The target was a translation initiation factor from an Elusimicrobiota bacterium.

Target sequence: MRDKRAGLVAGAPKKRTQTEPVRVSFRRGGKGSGLTLVEKLPMHPAGKEELLKKFKKRLGVGGTVKLGVLELQGDHRAFVKTELEASGYKVKTIG

Starting nanobody, numbered sequentially along the chain: QVQLQESGGGLVQAGGSLRLSCAASGNIRSLILMGWYRQAPGKEREFVAAISESGNTYYADSVKGRFTISRDNAKNTVYLQMNSLKPEDTAVYYCASDPGNYWGQGTQVTVSS

The two are predicted to dock like this:
């Protein structure tokens, strides 16, 4: 009993919850191009990399993860919002 | 919409082995990553290992070479084989999955010296 109490964290672990919506925005780049940005996604970096691969394959575009932000070539805010909401995230689209 | 249930924790001597299991149920078709975190008393929860739907594996530096994550897709179950256990591996181990940020309730692993 005492060793179990010493080893326990108080209560069950909190589910990582959103403190704010996932932000999905579009930022114009050079030469008239642009990037869809996905910020505030509460997901482990490995999960972000795997999600990015899925999006790139579905859309046929390039992309990367920088400092926890998913970047996709082109304006794909509607697609990303739909996919993330289907996964249970609250999403804010920013223009 | 996804439930995760851990099992396999317990008390083991330093140098010993344990295998943890995490069974997933519910709307599991959307999962792209399943894995393990751990939390020792007085410390923040830390990443341990993960495996993707496509089979890619990820490990924290502190467990590489000692822990192996694997997946049985037919059973929707992820395993963490923990070898060469050290007292500093003592923690509650939590199964987690993405997307959706689902978590199990945890299983205690205690490694005695």
């Amino acid at each position: 009993m005492r060793d179990k109490r010493a080893g326990l964290v108080a209560g069950a672990p909190k589910k990582r919850t959103q403190t704010e919506p996932v932000r999905v925005s579009f930022r114009r780049g050079g030469k008239g191009s642009g990037l869809t940005l996905v910020e505030k996604l509460p997901m482990h970096p490995a999960g972000k990399e795997e999600l990015l691969k899925k999006f790139k394959k579905r859309l046929g575009v390039g992309g990367t993860v920088k400092l926890g932000v998913l970047e996709l070539q082109g304006d794909h805010r509607a697609f990303v919002k739909t996919e993330l909401e289907a996964s249970g995230y609250k999403v804010k689209t920013i223009g | 919409q996804v439930q995760l249930q851990e099992s396999g924790g317990g008390l083991v001597q330093a140098g010993g082995s344990l295998r943890l299991s995490c069974a997933a149920s519910g709307n599991i078709r959307s999962l792209i990553l399943m894995g393990w975190y751990r939390q020792a008393p007085g410390k923040e929860r830390e990443f341990v290992a993960a495996i993707s739907e496509s089979g890619n594996t990820y490990y924290a530096d502190s467990v590489k070479g000692r822990f192996t994550i694997s997946r049985d897709n037919a059973k929707n179950t992820v395993y963490l084989q923990m070898n060469s256990l050290k007292p500093e591996d003592t923690a509650v181990y939590y199964c987690a999955s993405d997307p959706g940020n689902y978590w199990g309730q945890g299983t205690q692993v205690t490694v005695s010296s």

All structures and effects on binding were computed predictions, plausible perhaps, but never measured.

## Round 1: p.Tyr102Asp

The binder carrying p.Tyr102Asp in CDR3 roughly matched the starting design in predicted binding. Tyr102 had only grazed target Lys15 and Ser87, whereas the aspartate formed a salt bridge with Lys15 in a shifted pose. The new charge pair brought no evident benefit, and the starting design remained the running best.

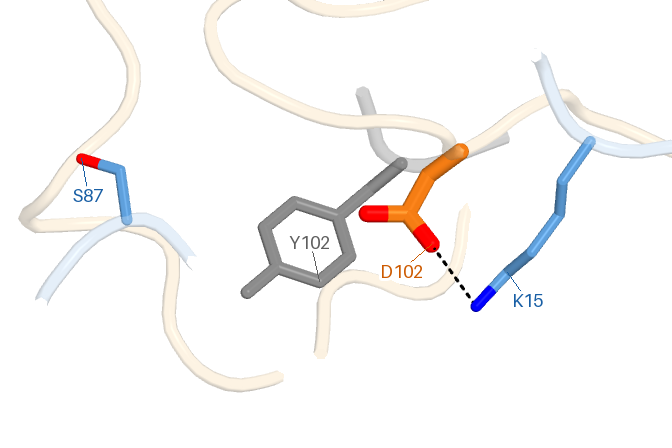
The p.Tyr102Asp site, with the old side chain in gray, the new one in orange, and target Lys15 and Ser87 in blue. In every panel, a dashed line is a polar contact in that particular model; the description keeps to bonds found in a majority of the models.

## Round 2: p.Tyr58Gln

In CDR2, p.Tyr58Gln made predicted binding far weaker. Tyr58 had rested against target Ala46 and hydrogen-bonded to target Glu50, and the variant could not be placed reliably. Glutamine can donate hydrogen bonds, but probably could not reproduce the ring's reach and flat surface.

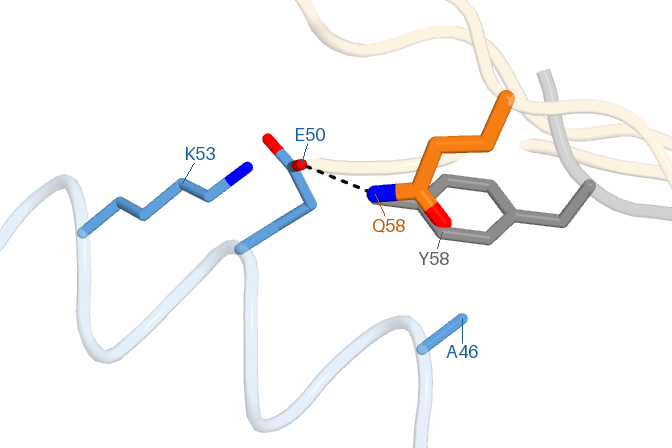
The p.Tyr58Gln site with target Ala46, Glu50 and Lys53.

## Round 3: p.Ile32Thr

The predicted effect of p.Ile32Thr in CDR1, judged against the running best, was a large improvement. Ile32 had lain against target Glu50 and Leu51; after a shift in pose, threonine met Glu50 and Lys54, while binder Leu33 lost contact with target Gly47. A smaller, polar side chain may have suited this charged stretch of helix better. The substitution was carried forward.

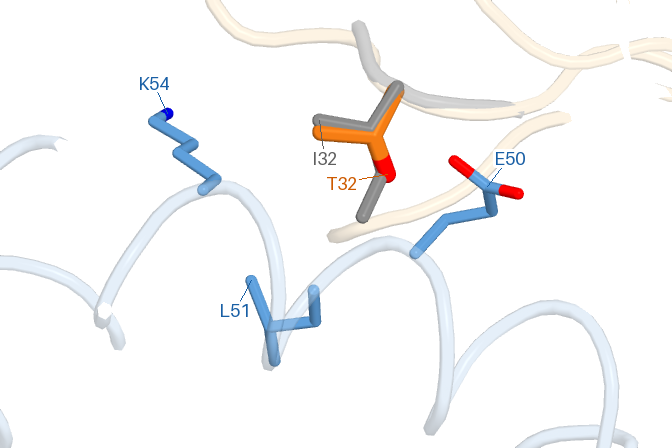
The p.Ile32Thr site with target Glu50, Leu51 and Lys54, the old binder superimposed on the new pose.

## Round 4: p.Gly100Asp

Compared with the running best, the binder carrying p.Gly100Asp in CDR3 showed a loss of predicted affinity. The backbone hydrogen bond at this position moved from target Tyr89 to target Arg16 as the pose shifted. Binder Asp98 and Asn101 gained polar bonds to Arg16, and binder Pro99 one to Tyr89, but binder Trp103 left target Lys15. The additions apparently did not compensate for disturbing the loop.

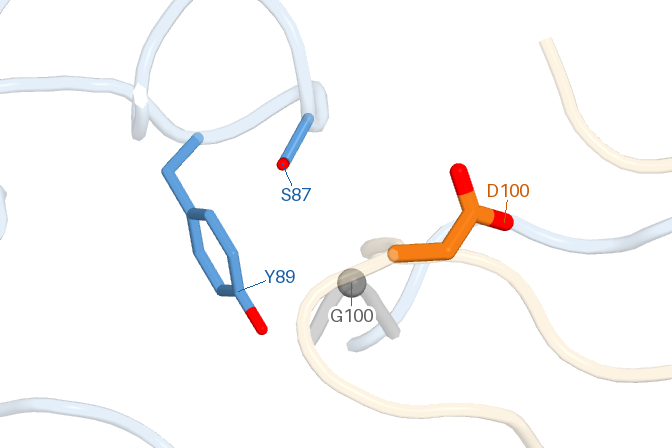
The p.Gly100Asp site with target Ser87 and Tyr89.

## Round 5: p.Ser52Gln

Here p.Ser52Gln in CDR2 sharply lowered modelled binding. Ser52 had sat against target Glu50, and no dependable binding arrangement emerged with glutamine. The longer side chain may have crowded the site where binder Asn56 and Tyr58 also engaged that glutamate.

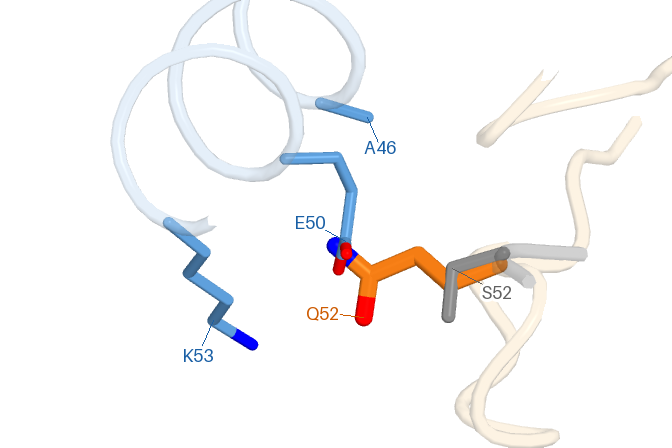
The p.Ser52Gln variant superimposed on the earlier pose, with target Ala46, Glu50 and Lys53.

## Round 6: p.Tyr102Gln

The binder carrying p.Tyr102Gln underperformed the running best in predicted binding. In this background Tyr102 leaned on target Lys15, whereas glutamine found no lasting partner. The pose shifted and binder Asp98 reached target Gly47, evidently without making up the difference.

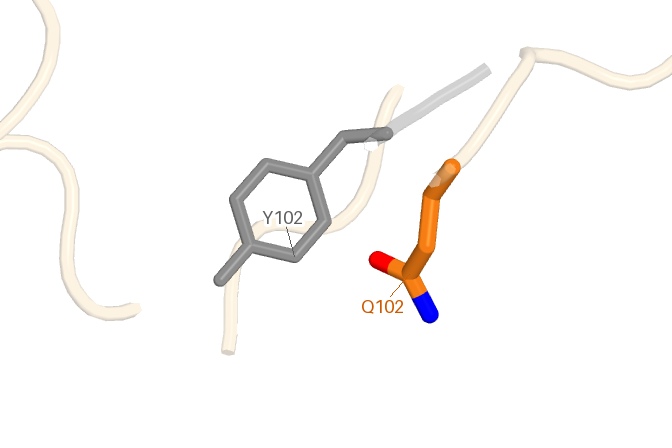
The p.Tyr102Gln site, the old binder superimposed on the new pose.

## Round 7: p.Gly100Asn

The substitution p.Gly100Asn made computed binding much weaker. As with aspartate, the pose moved and the backbone bond passed from target Tyr89 to Arg16. Binder Asn101 gained contact with target Tyr89, and binder Trp103 with target Lys14 and Arg16. Since asparagine is neutral, negative charge alone was unlikely to explain this position's sensitivity.

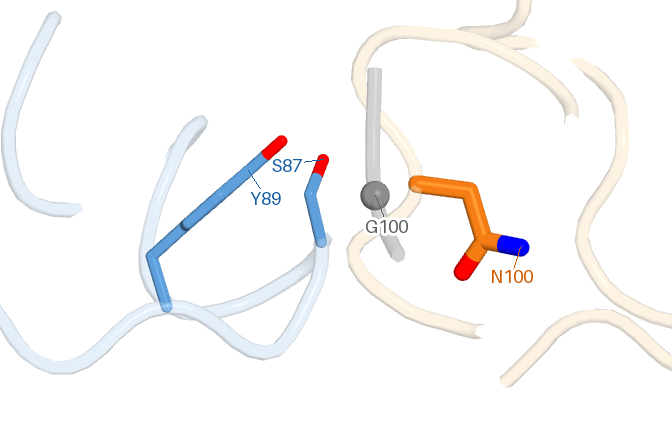
The p.Gly100Asn site with target Ser87 and Tyr89.

## Round 8: p.Pro99Ile

The effect of p.Pro99Ile in CDR3 was a large reduction in predicted binding. Pro99 had nestled among target Leu51, Ser87 and Tyr89, and the variant's placement was uncertain. Isoleucine is also hydrophobic, so proline's compact ring and constrained backbone were probably what mattered.

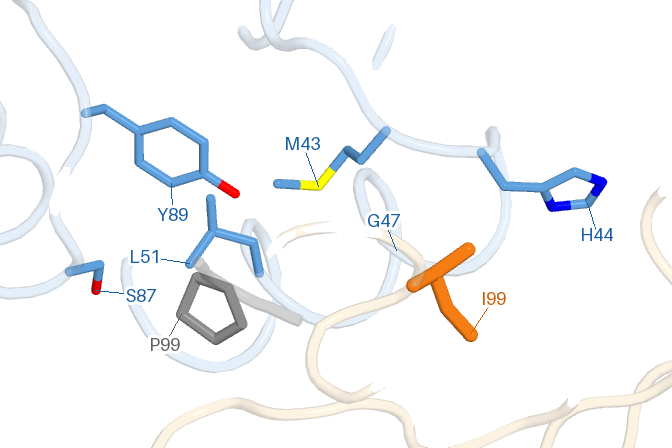
The p.Pro99Ile variant superimposed on the earlier pose, with target residues including Leu51, Ser87 and Tyr89.

## Round 9: p.Ser52Ile

Relative to the running best, the binder carrying p.Ser52Ile showed a large loss of expected affinity. Serine's contact with target Glu50 again gave way to a poorly defined complex. Similar results with a polar and a nonpolar replacement suggested limited room, although a need for the hydroxyl remained possible.

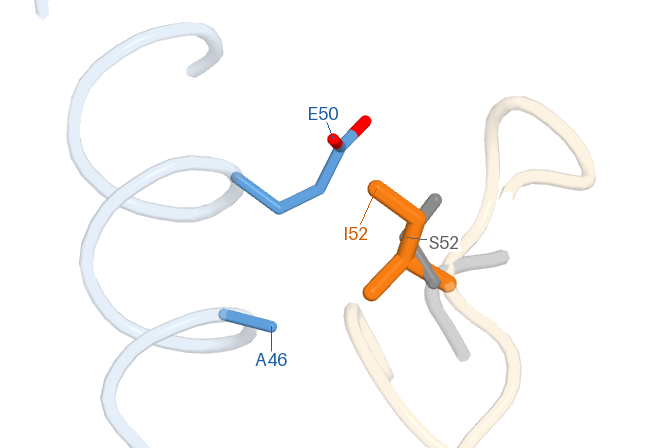
The p.Ser52Ile site with target Ala46 and Glu50.

## Round 10: p.Ser30Arg

Here p.Ser30Arg in CDR1 raised predicted binding. Ser30 had hydrogen-bonded through its backbone to target Lys54; arginine instead formed a salt bridge with target Glu83 and lay against target Ala86. Its length and positive charge plausibly brought this second helix within reach. The variant, which retained Thr32, became the running best.

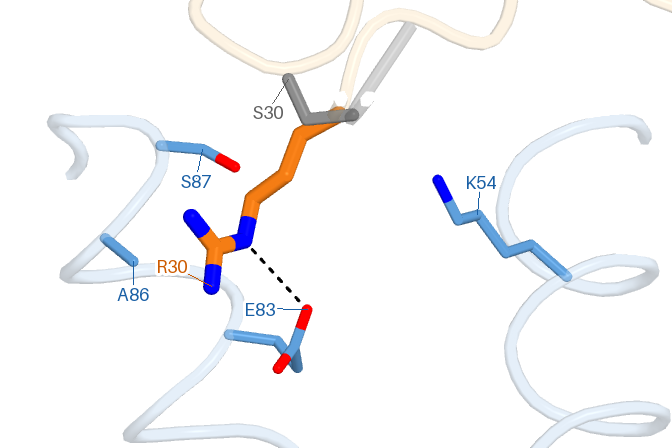
The p.Ser30Arg site with target Lys54, Glu83, Ala86 and Ser87.

## Round 11: p.Ser97His

The binder carrying p.Ser97His in CDR3 fell far short of the running best in modelled binding. Ser97 had made no persistent target contact, yet histidine left the binder without a reliable orientation. The contacts did not explain this, though the bulky ring may have disturbed the base of the loop.

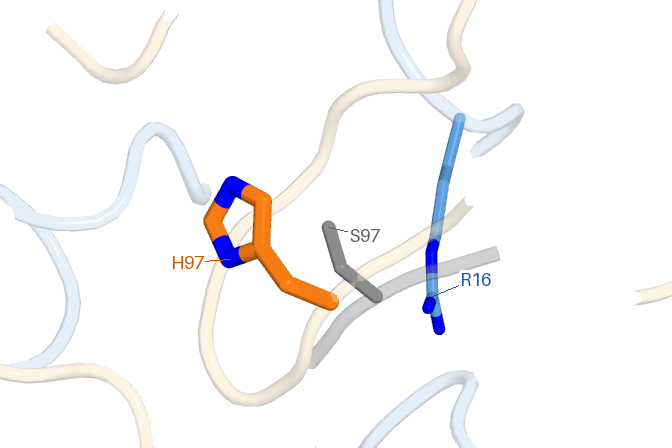
The p.Ser97His site with target Arg16.

## Round 12: p.Gly100Ser

The substitution p.Gly100Ser made predicted binding far weaker. Serine lost the backbone bond to target Tyr89 and only brushed that residue, Arg16 and Ser87. Its loop neighbours gained contacts, but binder Pro99 no longer rested on Tyr89, nor binder Arg30 on target Ala86. That even serine was costly suggested a need for glycine's minimal size or backbone freedom.

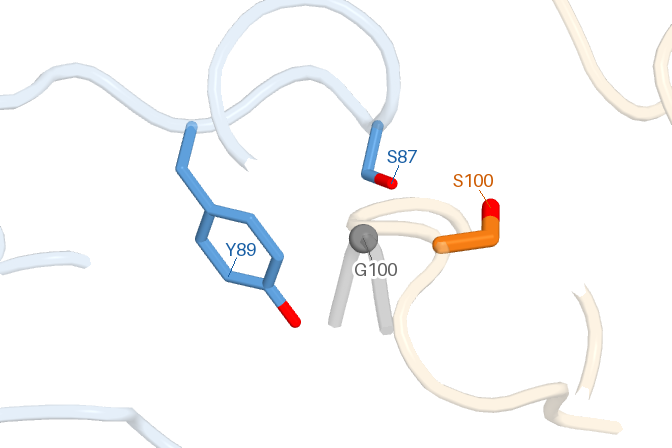
The p.Gly100Ser site with target Ser87 and Tyr89.

## Round 13: p.Leu33Ala

Judged against the running best, the effect of p.Leu33Ala in CDR1 was a steep reduction in computed binding. Leu33 had touched target Ala46, and the variant yielded no convincing complex. Shortening the side chain probably removed hydrophobic bulk needed against the helix.

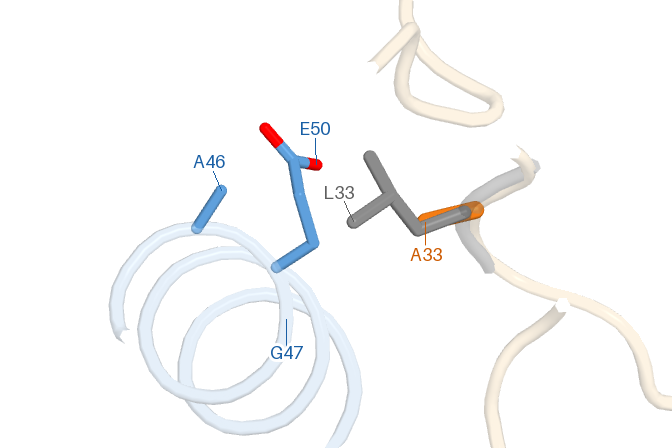
The p.Leu33Ala variant superimposed on the earlier pose, with target Ala46, Gly47 and Glu50.

## Round 14: p.Ser54Leu

In comparison with the running best, the binder carrying p.Ser54Leu in CDR2 showed a large loss of predicted affinity. Ser54 had only skimmed target Glu50, yet the variant could not be positioned with confidence. So faint a contact explained little; leucine may have been too large or too hydrophobic for these charged surroundings.

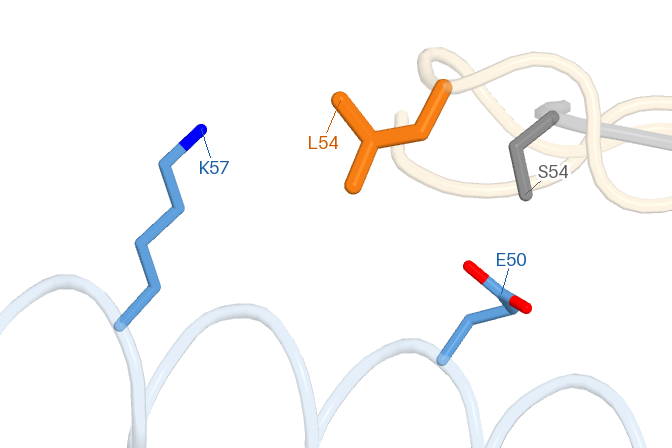
The p.Ser54Leu site with target Glu50 and Lys57.

## Round 15: p.Asn101Trp

Here p.Asn101Trp in CDR3 greatly lowered predicted binding. Asn101 had lain against target Arg16, their backbones joined by a hydrogen bond. Tryptophan still touched Arg16 and reached target Pro42, but lost that bond, perhaps because its bulk held the backbones apart.

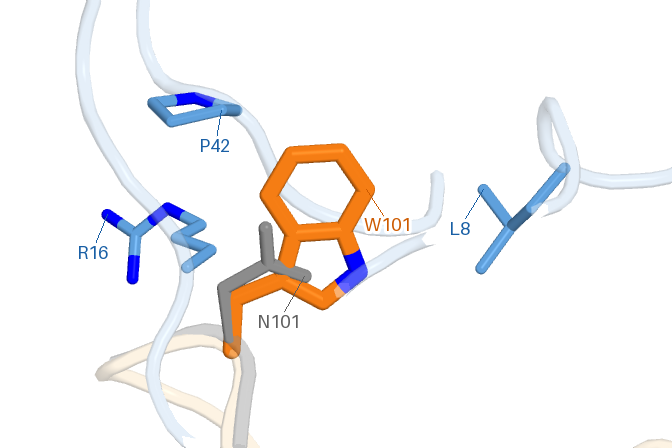
The p.Asn101Trp site with target Leu8, Arg16 and Pro42, the old binder superimposed on the new pose.

## Round 16: p.Tyr102Asn

The binder carrying p.Tyr102Asn outperformed the running best in predicted binding. Contact with target Lys15 gave way to a hydrogen bond from the Asn102 backbone to target Arg16. In the shifted pose, binder Tyr37 and the backbone of binder Ser97 also engaged Arg16. This rearrangement probably supplied the gain, although the contacts did not reveal why aspartate and glutamine, tried in earlier backgrounds, had behaved differently. The substitution was kept.

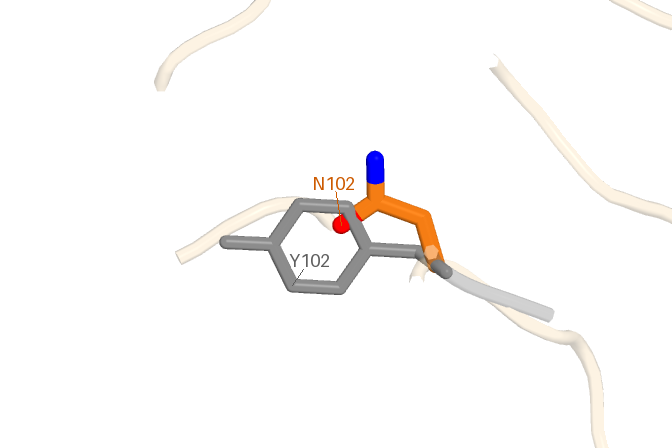
The p.Tyr102Asn site, the old binder superimposed on the new pose.

## Round 17: p.Asp98Glu

In CDR3, p.Asp98Glu made modelled binding weaker. Glutamate preserved the salt bridge to target Arg16 and the contact with target Met43, but exchanged target Gly47 for a hydrogen bond to Tyr89. As the pose shifted, the binder framework gained contacts with target Pro13 and Lys14, but binder Ser97 and Trp103 released Arg16, and binder Tyr37 traded its close fit there for a hydrogen bond. The extra methylene may have loosened the enclosure of this arginine.

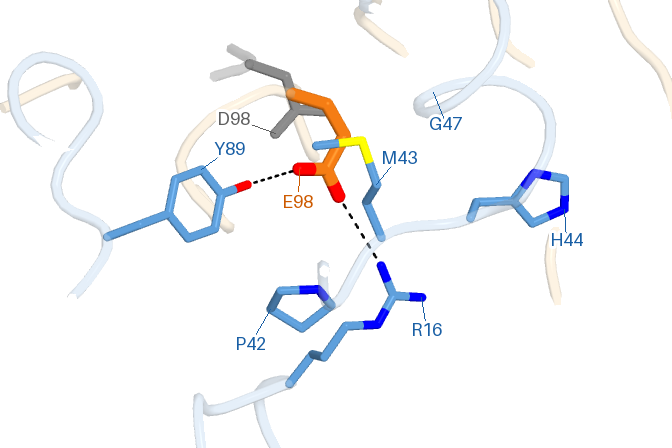
The p.Asp98Glu site with target residues including Arg16, Met43, Gly47 and Tyr89.

## Round 18: p.Gly100Asp

The effect of p.Gly100Asp, now alongside binder Arg30 and Asn102, was a large reduction in predicted binding. The backbone bond to target Tyr89 disappeared, and aspartate scarcely reached target Arg16. The altered pose also separated binder Tyr37 and Ser97 from Arg16 and broke the salt bridge between binder Glu53 and target Lys54, again suggesting that the loop's fit depended on glycine.

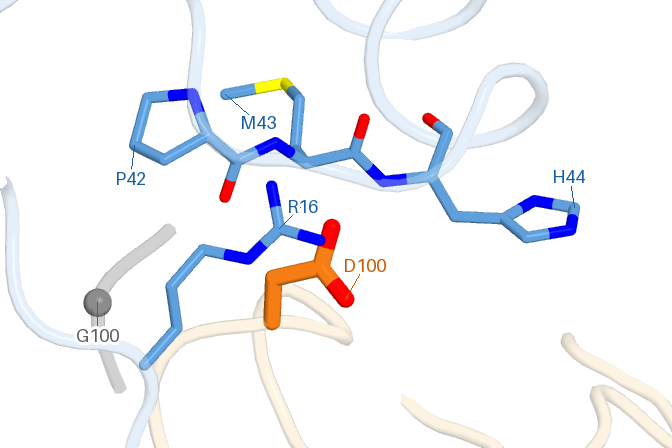
The p.Gly100Asp site with target Arg16, Pro42, Met43 and His44, the old binder superimposed on the new pose.

## The resulting design

The best design combined p.Ser30Arg, p.Ile32Thr and p.Tyr102Asn. It was predicted to bind far better than the starting nanobody, and its interface was modelled with confidence.

Final sequence: QVQLQESGGGLVQAGGSLRLSCAASGNIRRLTLMGWYRQAPGKEREFVAAISESGNTYYADSVKGRFTISRDNAKNTVYLQMNSLKPEDTAVYYCASDPGNNWGQGTQVTVSS

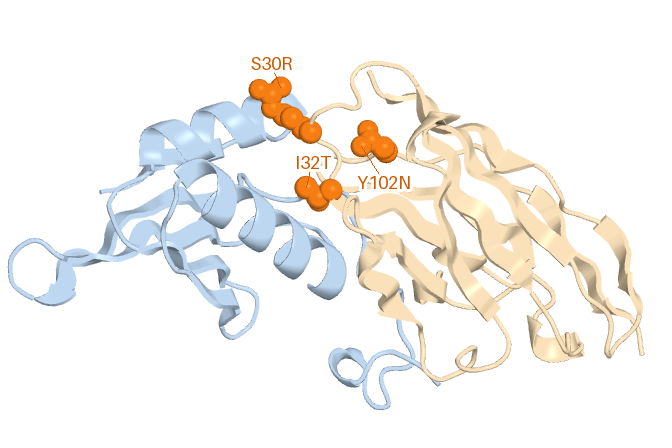
The final complex, with the target in pale blue, the binder in pale orange and the substituted side chains as orange spheres.

Against the target's helices, the predictions favored a long, positive side chain at binder position 30 to reach target Glu83, and a small, polar threonine at position 32 beside target Glu50 and Lys54. They also favored keeping the binder's hydrophobic Leu33 and aromatic Tyr58 against target Ala46. Binder Ser52, Asn56 and Tyr58 gathered around target Glu50, while binder Glu53 paired with target Lys54.

Against the target's loops, they favored a short acid at binder position 98 and asparagine at 102, which joined binder Tyr37, Ser97 and Trp103 around target Arg16, with binder Pro99 and Gly100 preserved at target Tyr89. They argued against enlarging the binder's serines at 52, 54 and 97, placing tryptophan at 101 or replacing Gly100, even where the change created new contacts.